Minibinder variants against a CENP-V/GFA domain-containing protein

Target, a CENP-V/GFA domain-containing protein or one domain of it: MPLIASCHCGATKIQAPVPTSATECNCTYCARTGAVWAYYKPGEMQMLSQEGEATYSASEAGNLHHFCGRCGMQTWGESPDWASVYNVDGTPKPGFEAGSFPSARIHALNLRLVDDLDWSAIAVEKVDGRNSW

Starting minibinder, 70 residues: QPPRNLRVATRRLLEERGAESEEDLKRVFKILKRMFGGDEDSAINRPLKNFLRRLIAEVFEELKEERRNQ

Backbone model:
């Protein structure tokens, strides 16, 4: 049974599978939005409406943040899928050279935009991105 | 698009800064992270961050060994 995420004014509505896990990051962007992210491959989310959508990226090659241009809610993001090229420990996956840039992308949905979400059924990992080196 | 040869870029940055301390390595890490769009330190970027840490450490050790052998 899919979920529906909506910005406050209703101009953006997104349908996606119900996740079993999510991430809450304390980096300077995420902390300001309060977002809790569920990740999806391209095509797994369905954009039911996107009227007035706008984007923000902190850098040219960075994560692309989508938000509702009417009410300002952070809705979803897209980024290079770094896990498609590198293992979590940072070593390249078989068939990739060190320094390779991924061709695959990954999407993130802000679960704060879902009404009546059963948070007890979702394993939320808190990540300290702000203070790690 | 980020530069294809990150090892060359890493070495150049470490040499230009005369890197000797962990603080120098942290500064190079931030620069490289921005080049790959990882400046937000989100969980989705963990493989990239760990790759960059390994790369910086490897190149730094190579530079130290070269200085000892001069």
């Amino acid at each position: 049974m899919p979920l529906i995420a909506s910005c406050h004014c209703g101009a953006t509505k997104i349908q996606a599978p119900v996740p079993t896990s999510a991430t809450e990051c304390n980096c300077t962007y995420c902390a300001r939005t309060g977002a809790v992210w569920a990740y999806y491959k391209p095509g797994e989310m369905q954009m039911l409406s996107q009227e007035g959508e706008a984007t923000y990226s902190a850098s040219e090659a960075g994560n692309l943040h989508h938000f509702c241009g009417r009410c300002g809610m952070q809705t979803w993001g897209e980024s290079p899928d770094w896990a498609s090229v590198y293992n979590v420990d940072g070593t390249p996956k078989p068939g990739f050279e060190a320094g390779s840039f991924p061709s695959a992308r990954i999407h993130a949905l802000n679960l704060r935009l879902v009404d009546d979400l059963d948070w007890s059924a979702i394993a939320v990992e808190k990540v300290d991105g702000r203070n790690s080196w | 698009q980020p530069p294809r040869n990150l090892r060359v870029a890493t070495r150049r940055l470490l040499e230009e800064r005369g890197a000797e301390s962990e603080e120098d390595l942290k500064r190079v890490f931030k620069i490289l992270k921005r080049m790959f769009g990882g400046d937000e330190d989100s969980a989705i970027n963990r493989p990239l961050k760990n790759f960059l840490r390994r790369l910086i450490a490897e190149v730094f050790e190579e530079l130290k060994e070269e200085r000892r052998n001069q």

The site has three main parts. The binder's loop between helices 2 and 3 lies against target Y29, Y39, N63, H65 and I106. Helix 3 runs along target W82, Y86 and the V88 to T91 loop, with the binder's N-terminus nearby at target G99 and F101. Helices 2 and 3 both meet the target's terminal W133. All structures and outcomes here are computed, not measured.

1. The replacement E22->N changes a helix 2 glutamate that hydrogen-bonds to target W133. Predicted binding is about the same. Asparagine keeps that bond, suggesting that the charge is dispensable. The starting design remains the current lead.

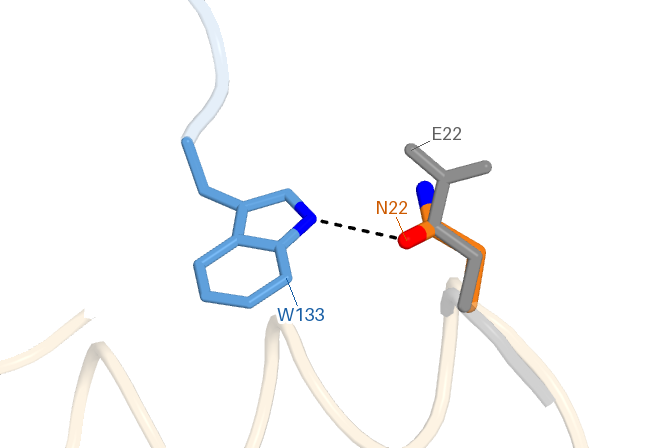
E22->N beside target W133, with the old side chain gray, the new one orange and the target blue. The close-ups each come from a single predicted structure, whose polar contacts are dashed; the discussion ignores those that don't recur across predictions.

2. This candidate pairs F36->Y with E40->R. Binder F36, in helix 2, rests on target W82 and F101; loop residue E40 touches target Y29 and hydrogen-bonds to N63 and H65. The pair is predicted to improve binding and becomes the current lead. Tyrosine keeps both aromatic contacts and adds a backbone hydrogen bond to target W82, while arginine only grazes the surface. Tyrosine seems the likelier contributor, but neither replacement is tested alone.

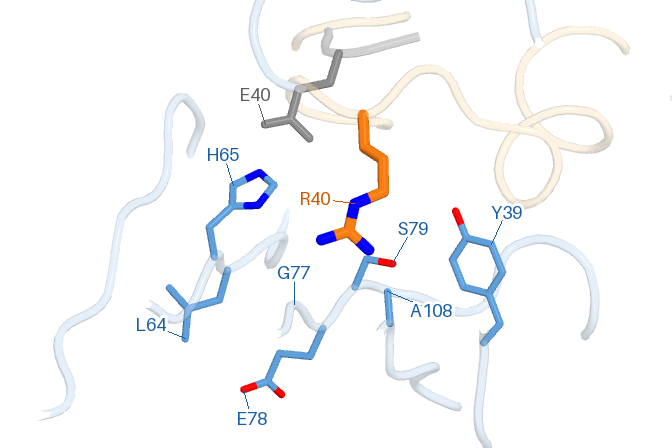
E40->R near target Y39, L64, H65, G77 and E78.

3. F51->A removes a helix 3 ring that contacts target Y86, G90, A98 and G99. The candidate is expected to be a stronger binder and takes over as the current lead. Alanine still touches target Y86 and G90, binder R54 gains a salt bridge to target D89, and binder L55 reaches target A98. The smaller side chain probably lets the helix settle against these loops.

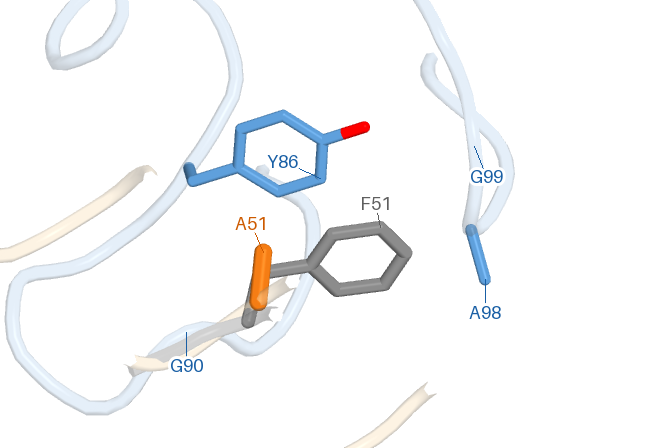
F51->A with target Y86, G90, A98 and G99.

4. D41->H and I44->P alter the binder's loop, where D41 brushes target C25, C27 and V127, and I44 lies on target Y39. Predicted binding hardly changes, so neither is kept. The pose shifts: histidine meets target W37 and hydrogen-bonds to H65, while proline sits on target V127 and G129. The new contacts may offset those lost in the move.

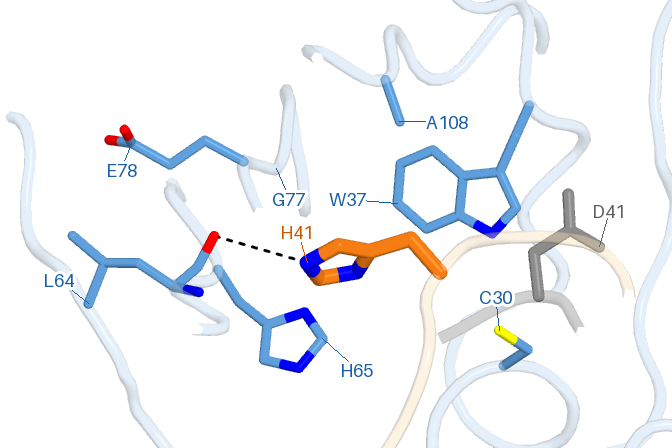
D41->H near target C30, W37, L64 and H65.

5. N5->D, R40->E and D41->H come together. In the current lead, N-terminal N5 touches target G99, R40 hydrogen-bonds to target H65 and the backbone of L64 and E78, and D41 makes only glancing contacts. The combination is predicted to boost binding and becomes the current lead. The restored glutamate bonds to target N63 and H65 again, and histidine lies against target W37, Y39 and N63, hydrogen-bonding to Y39. Binder D5 makes little contact, so the two loop residues plausibly supply the gain, though their shares cannot be separated.

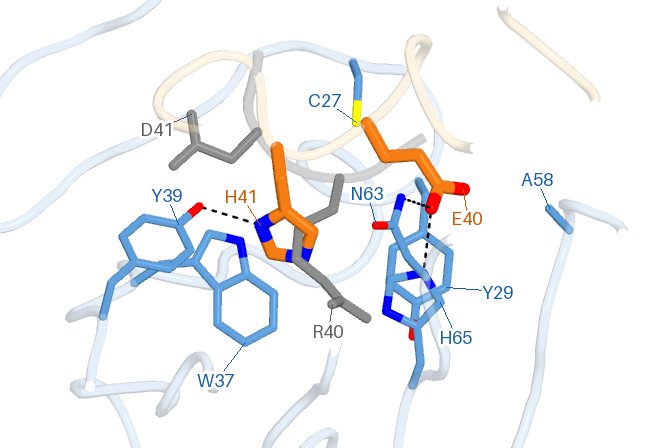
R40->E and D41->H among target Y29, W37, Y39, N63 and H65.

6. The replacements are E40->L, L48->V and N50->K. Binder E40 hydrogen-bonds to target N63 and H65; in helix 3, L48 touches target W82 and N50 bonds to the target's V88 backbone. The candidate is expected to be a weaker binder and is set aside. Leucine, valine and lysine touch target H65, W82 and D89 respectively, but those hydrogen bonds are gone, which likely contributes to the decline.

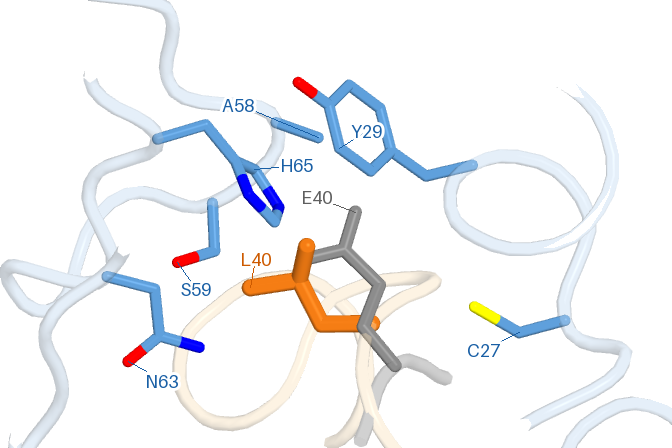
E40->L near target C27, Y29, N63 and H65.

7. H41->T and R46->I replace the histidine bonded to target Y39 and a helix 3 arginine resting on target V88. Together they are predicted to impair binding, and the current lead stands. Both new side chains only skim the target, and binder E40 loses its bond to target N63. Threonine may be too short to hold the loop in place, although isoleucine could share the cost.

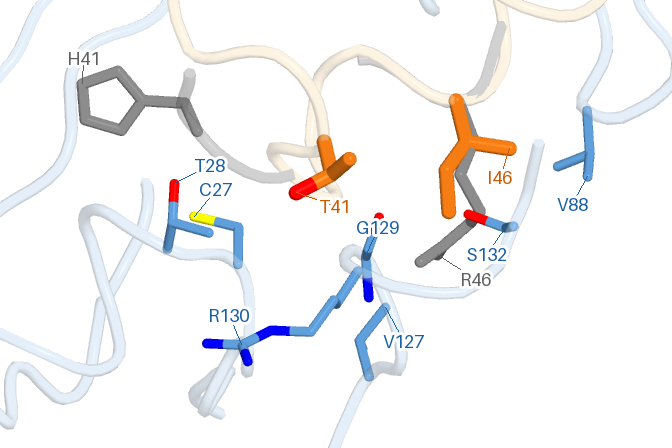
H41->T and R46->I near target C27, V88, V127 and G129, with the old binder laid onto the new pose.

8. This candidate carries L6->E and R54->G. Binder L6, in helix 1, nestles against target W82, Y86 and G99; R54 forms the salt bridge with target D89 and touches G90 and T91. The pair is predicted to diminish binding sharply and is dropped. Glutamate stays in place and hydrogen-bonds to target Y86, but glycine makes no lasting contact, and binder M35 loses its backbone bonds to target E60 and A61. Putting a charge in an aromatic patch and removing the salt bridge are both plausible causes.

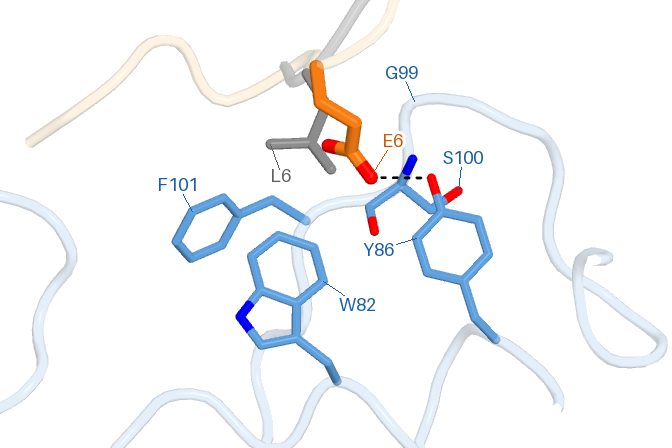
L6->E with target W82, Y86, G99 and F101.

9. R4->H changes an N-terminal residue lying on target F101. No real change in binding is predicted, and arginine stays. Histidine touches the same ring, so this contact apparently accepts either side chain.

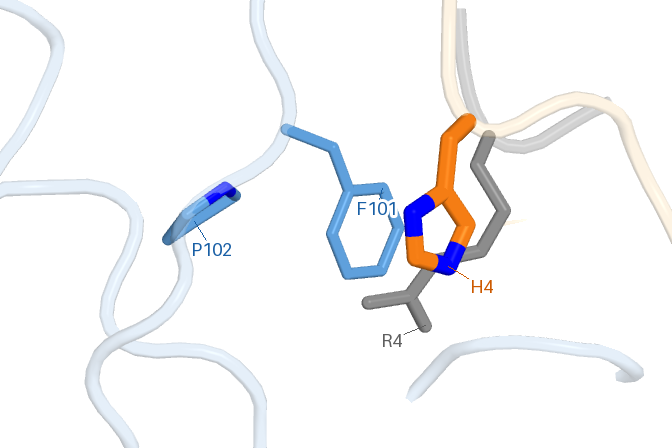
R4->H beside target F101 and P102.

10. R46->W puts a large aromatic residue where arginine touches target V88. The candidate is expected to bind about as well as the current lead, which is retained. Tryptophan contacts target S132 instead, perhaps trading one modest contact for another.

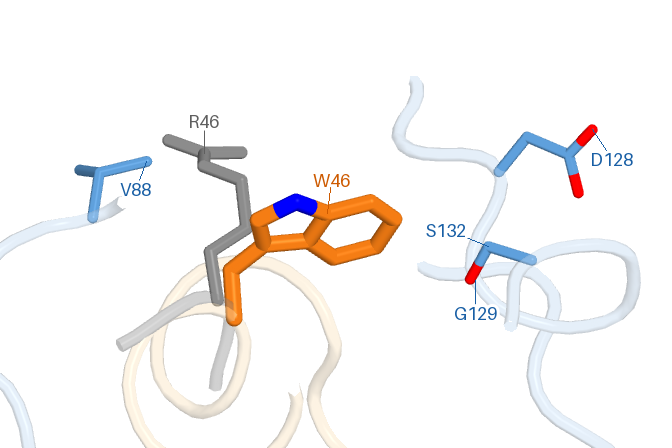
R46->W near target V88, D128, G129 and S132.

11. F29->W enlarges the helix 2 ring that meets target W133. Predicted binding holds level, and the replacement is not adopted. Tryptophan keeps that contact and adds target S132, while binder H41 loses its packing against target Y39. The extra bulk seems to offer no net benefit.

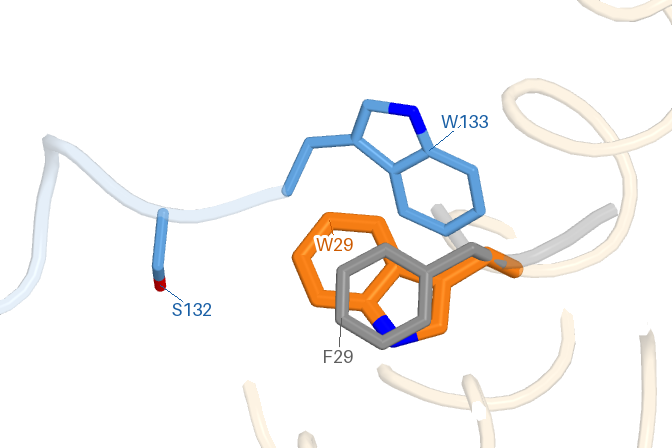
F29->W beside target S132 and W133.

12. K33->R, E40->D and S42->Q are combined. Binder K33, in helix 2, grazes target S132; E40 bonds to target N63 and H65; and loop residue S42 touches target V127 and bonds to the G129 backbone. Binding is predicted to stay much the same, so the current lead is unchanged. Arginine finds no stable partner, glutamine reaches target C27, G129 and W133, and aspartate preserves both hydrogen bonds. A shorter acid therefore appears adequate in this combination.

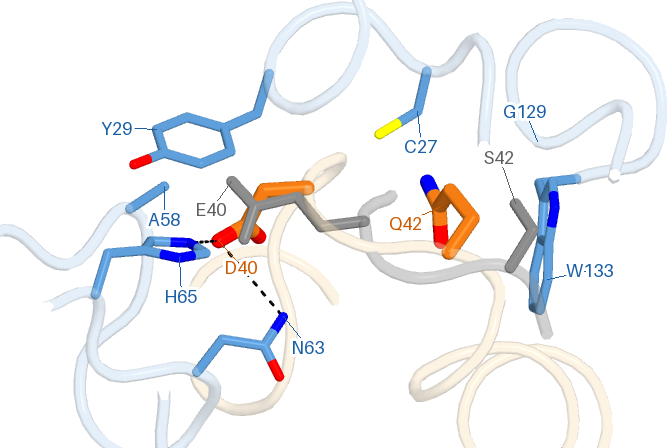
E40->D and S42->Q among target Y29, N63, H65, G129 and W133.

13. M35->Y, E40->I and H41->Y change three hydrogen-bonding residues. The backbone of binder M35, in helix 2, pairs with target E60 and A61, while the two loop side chains bond to target N63, H65 and Y39. A weaker binder is expected, and none is kept. Binder Y35 retains only the bond to target A61, I40 packs without hydrogen bonds, and Y41 bonds to target H65 instead of Y39. Disruption of this polar network probably outweighs the new packing.

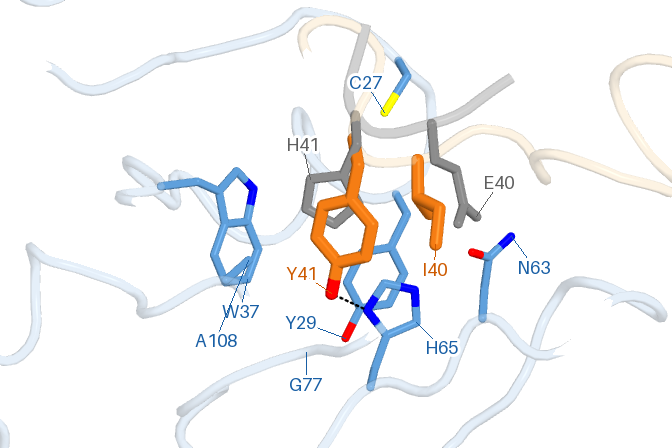
H41->Y and E40->I near target Y29, W37, H65, G77 and A108.

14. The candidate combines F29->R, H41->D and R53->K. Binder F29 and helix 3 residue R53 both contact target W133, and H41 sits against target W37 and Y39. These replacements are predicted to impair binding and are discarded. Arginine bonds to the target's W133 backbone, lysine has no persistent contact, and aspartate turns toward target S132 and W133. The likely costs are lost helix packing on target W133 and the vacated histidine site.

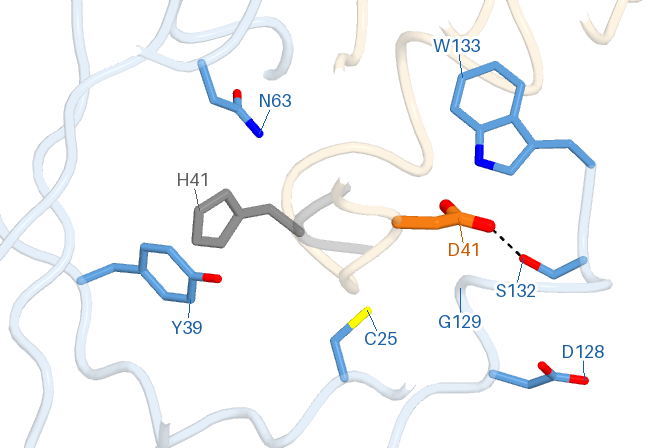
H41->D near target Y39, N63, G129, S132 and W133.

15. M35->K, H41->M and A51->I replace residues that meet, respectively, target E60 and A61, target W37 and Y39, and target Y86 and G90. The candidate is expected to be a much weaker binder, so the current lead holds. Lysine loses the backbone bond to target A61, methionine moves to target G129 and W133, and isoleucine keeps alanine's partners. Binder Y36 also leaves target W82. Renewed bulk at position 51 may displace helix 3, consistent with candidate 3, but losing histidine could matter as much.

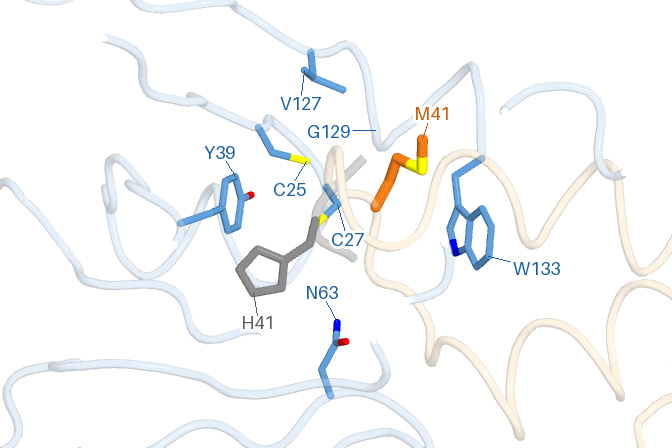
H41->M near target Y39, N63, G129 and W133.

16. K33->L accompanies I44->R. Binder K33 scarcely reaches target S132, whereas I44 lies on target Y39 and I106. The pair is predicted to diminish binding and is not carried forward. Leucine makes no steady contact; arginine keeps isoleucine's partners and adds a salt bridge to target D81. These local contacts do not explain the decline, though losses elsewhere, including binder L6 against target Y86, may contribute.

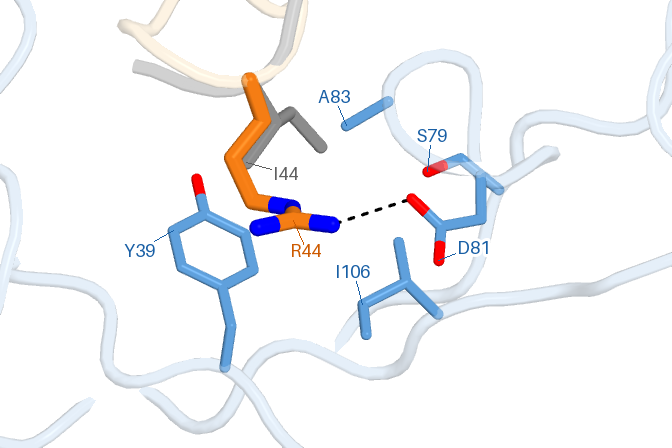
I44->R with target Y39, S79, D81, A83 and I106.

The best design overall is candidate 5: QPPRDLRVATRRLLEERGAESEEDLKRVFKILKRMYGGDEHSAINRPLKNALRRLIAEVFEELKEERRNQ

It differs from the start by N5->D, F36->Y, D41->H and F51->A. It is expected to be a far stronger binder than the starting design, and its interface is modelled with confidence.

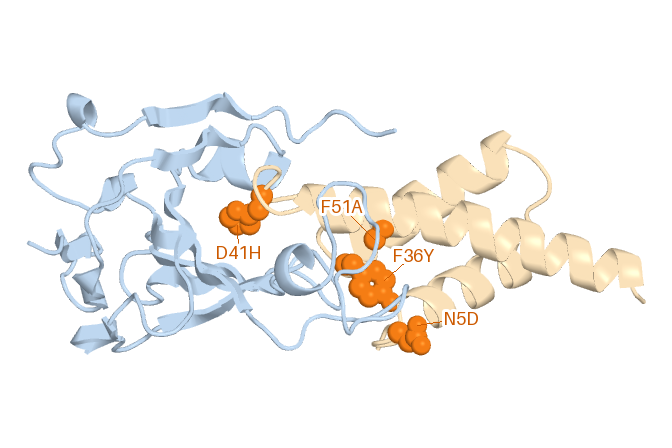
The whole final complex, with the target pale blue, the binder pale orange and the side chains that differ from the start as orange spheres.

The predictions favor a binder loop that pairs an acid at position 40, bonding to target N63 and H65, with histidine at 41 against target W37 and Y39. They favor a small residue at binder position 51, facing target Y86 and G90, which is the only gain traced to a single replacement. Around these, binder L6, Y36, P47 and L48 cover target W82 with nonpolar or aromatic surface, binder N50 and R54 provide polar links to target V88 and D89, and an aromatic residue at binder position 29 meets target W133.

Binder positions 4, 22 and 46 each tolerate the single replacement tried. The predictions argue against bulk at 51 and, on the less certain evidence of combined replacements, against aliphatic residues at 40, giving up histidine at 41, adding charge at 6 or 44, and removing the arginine at 54.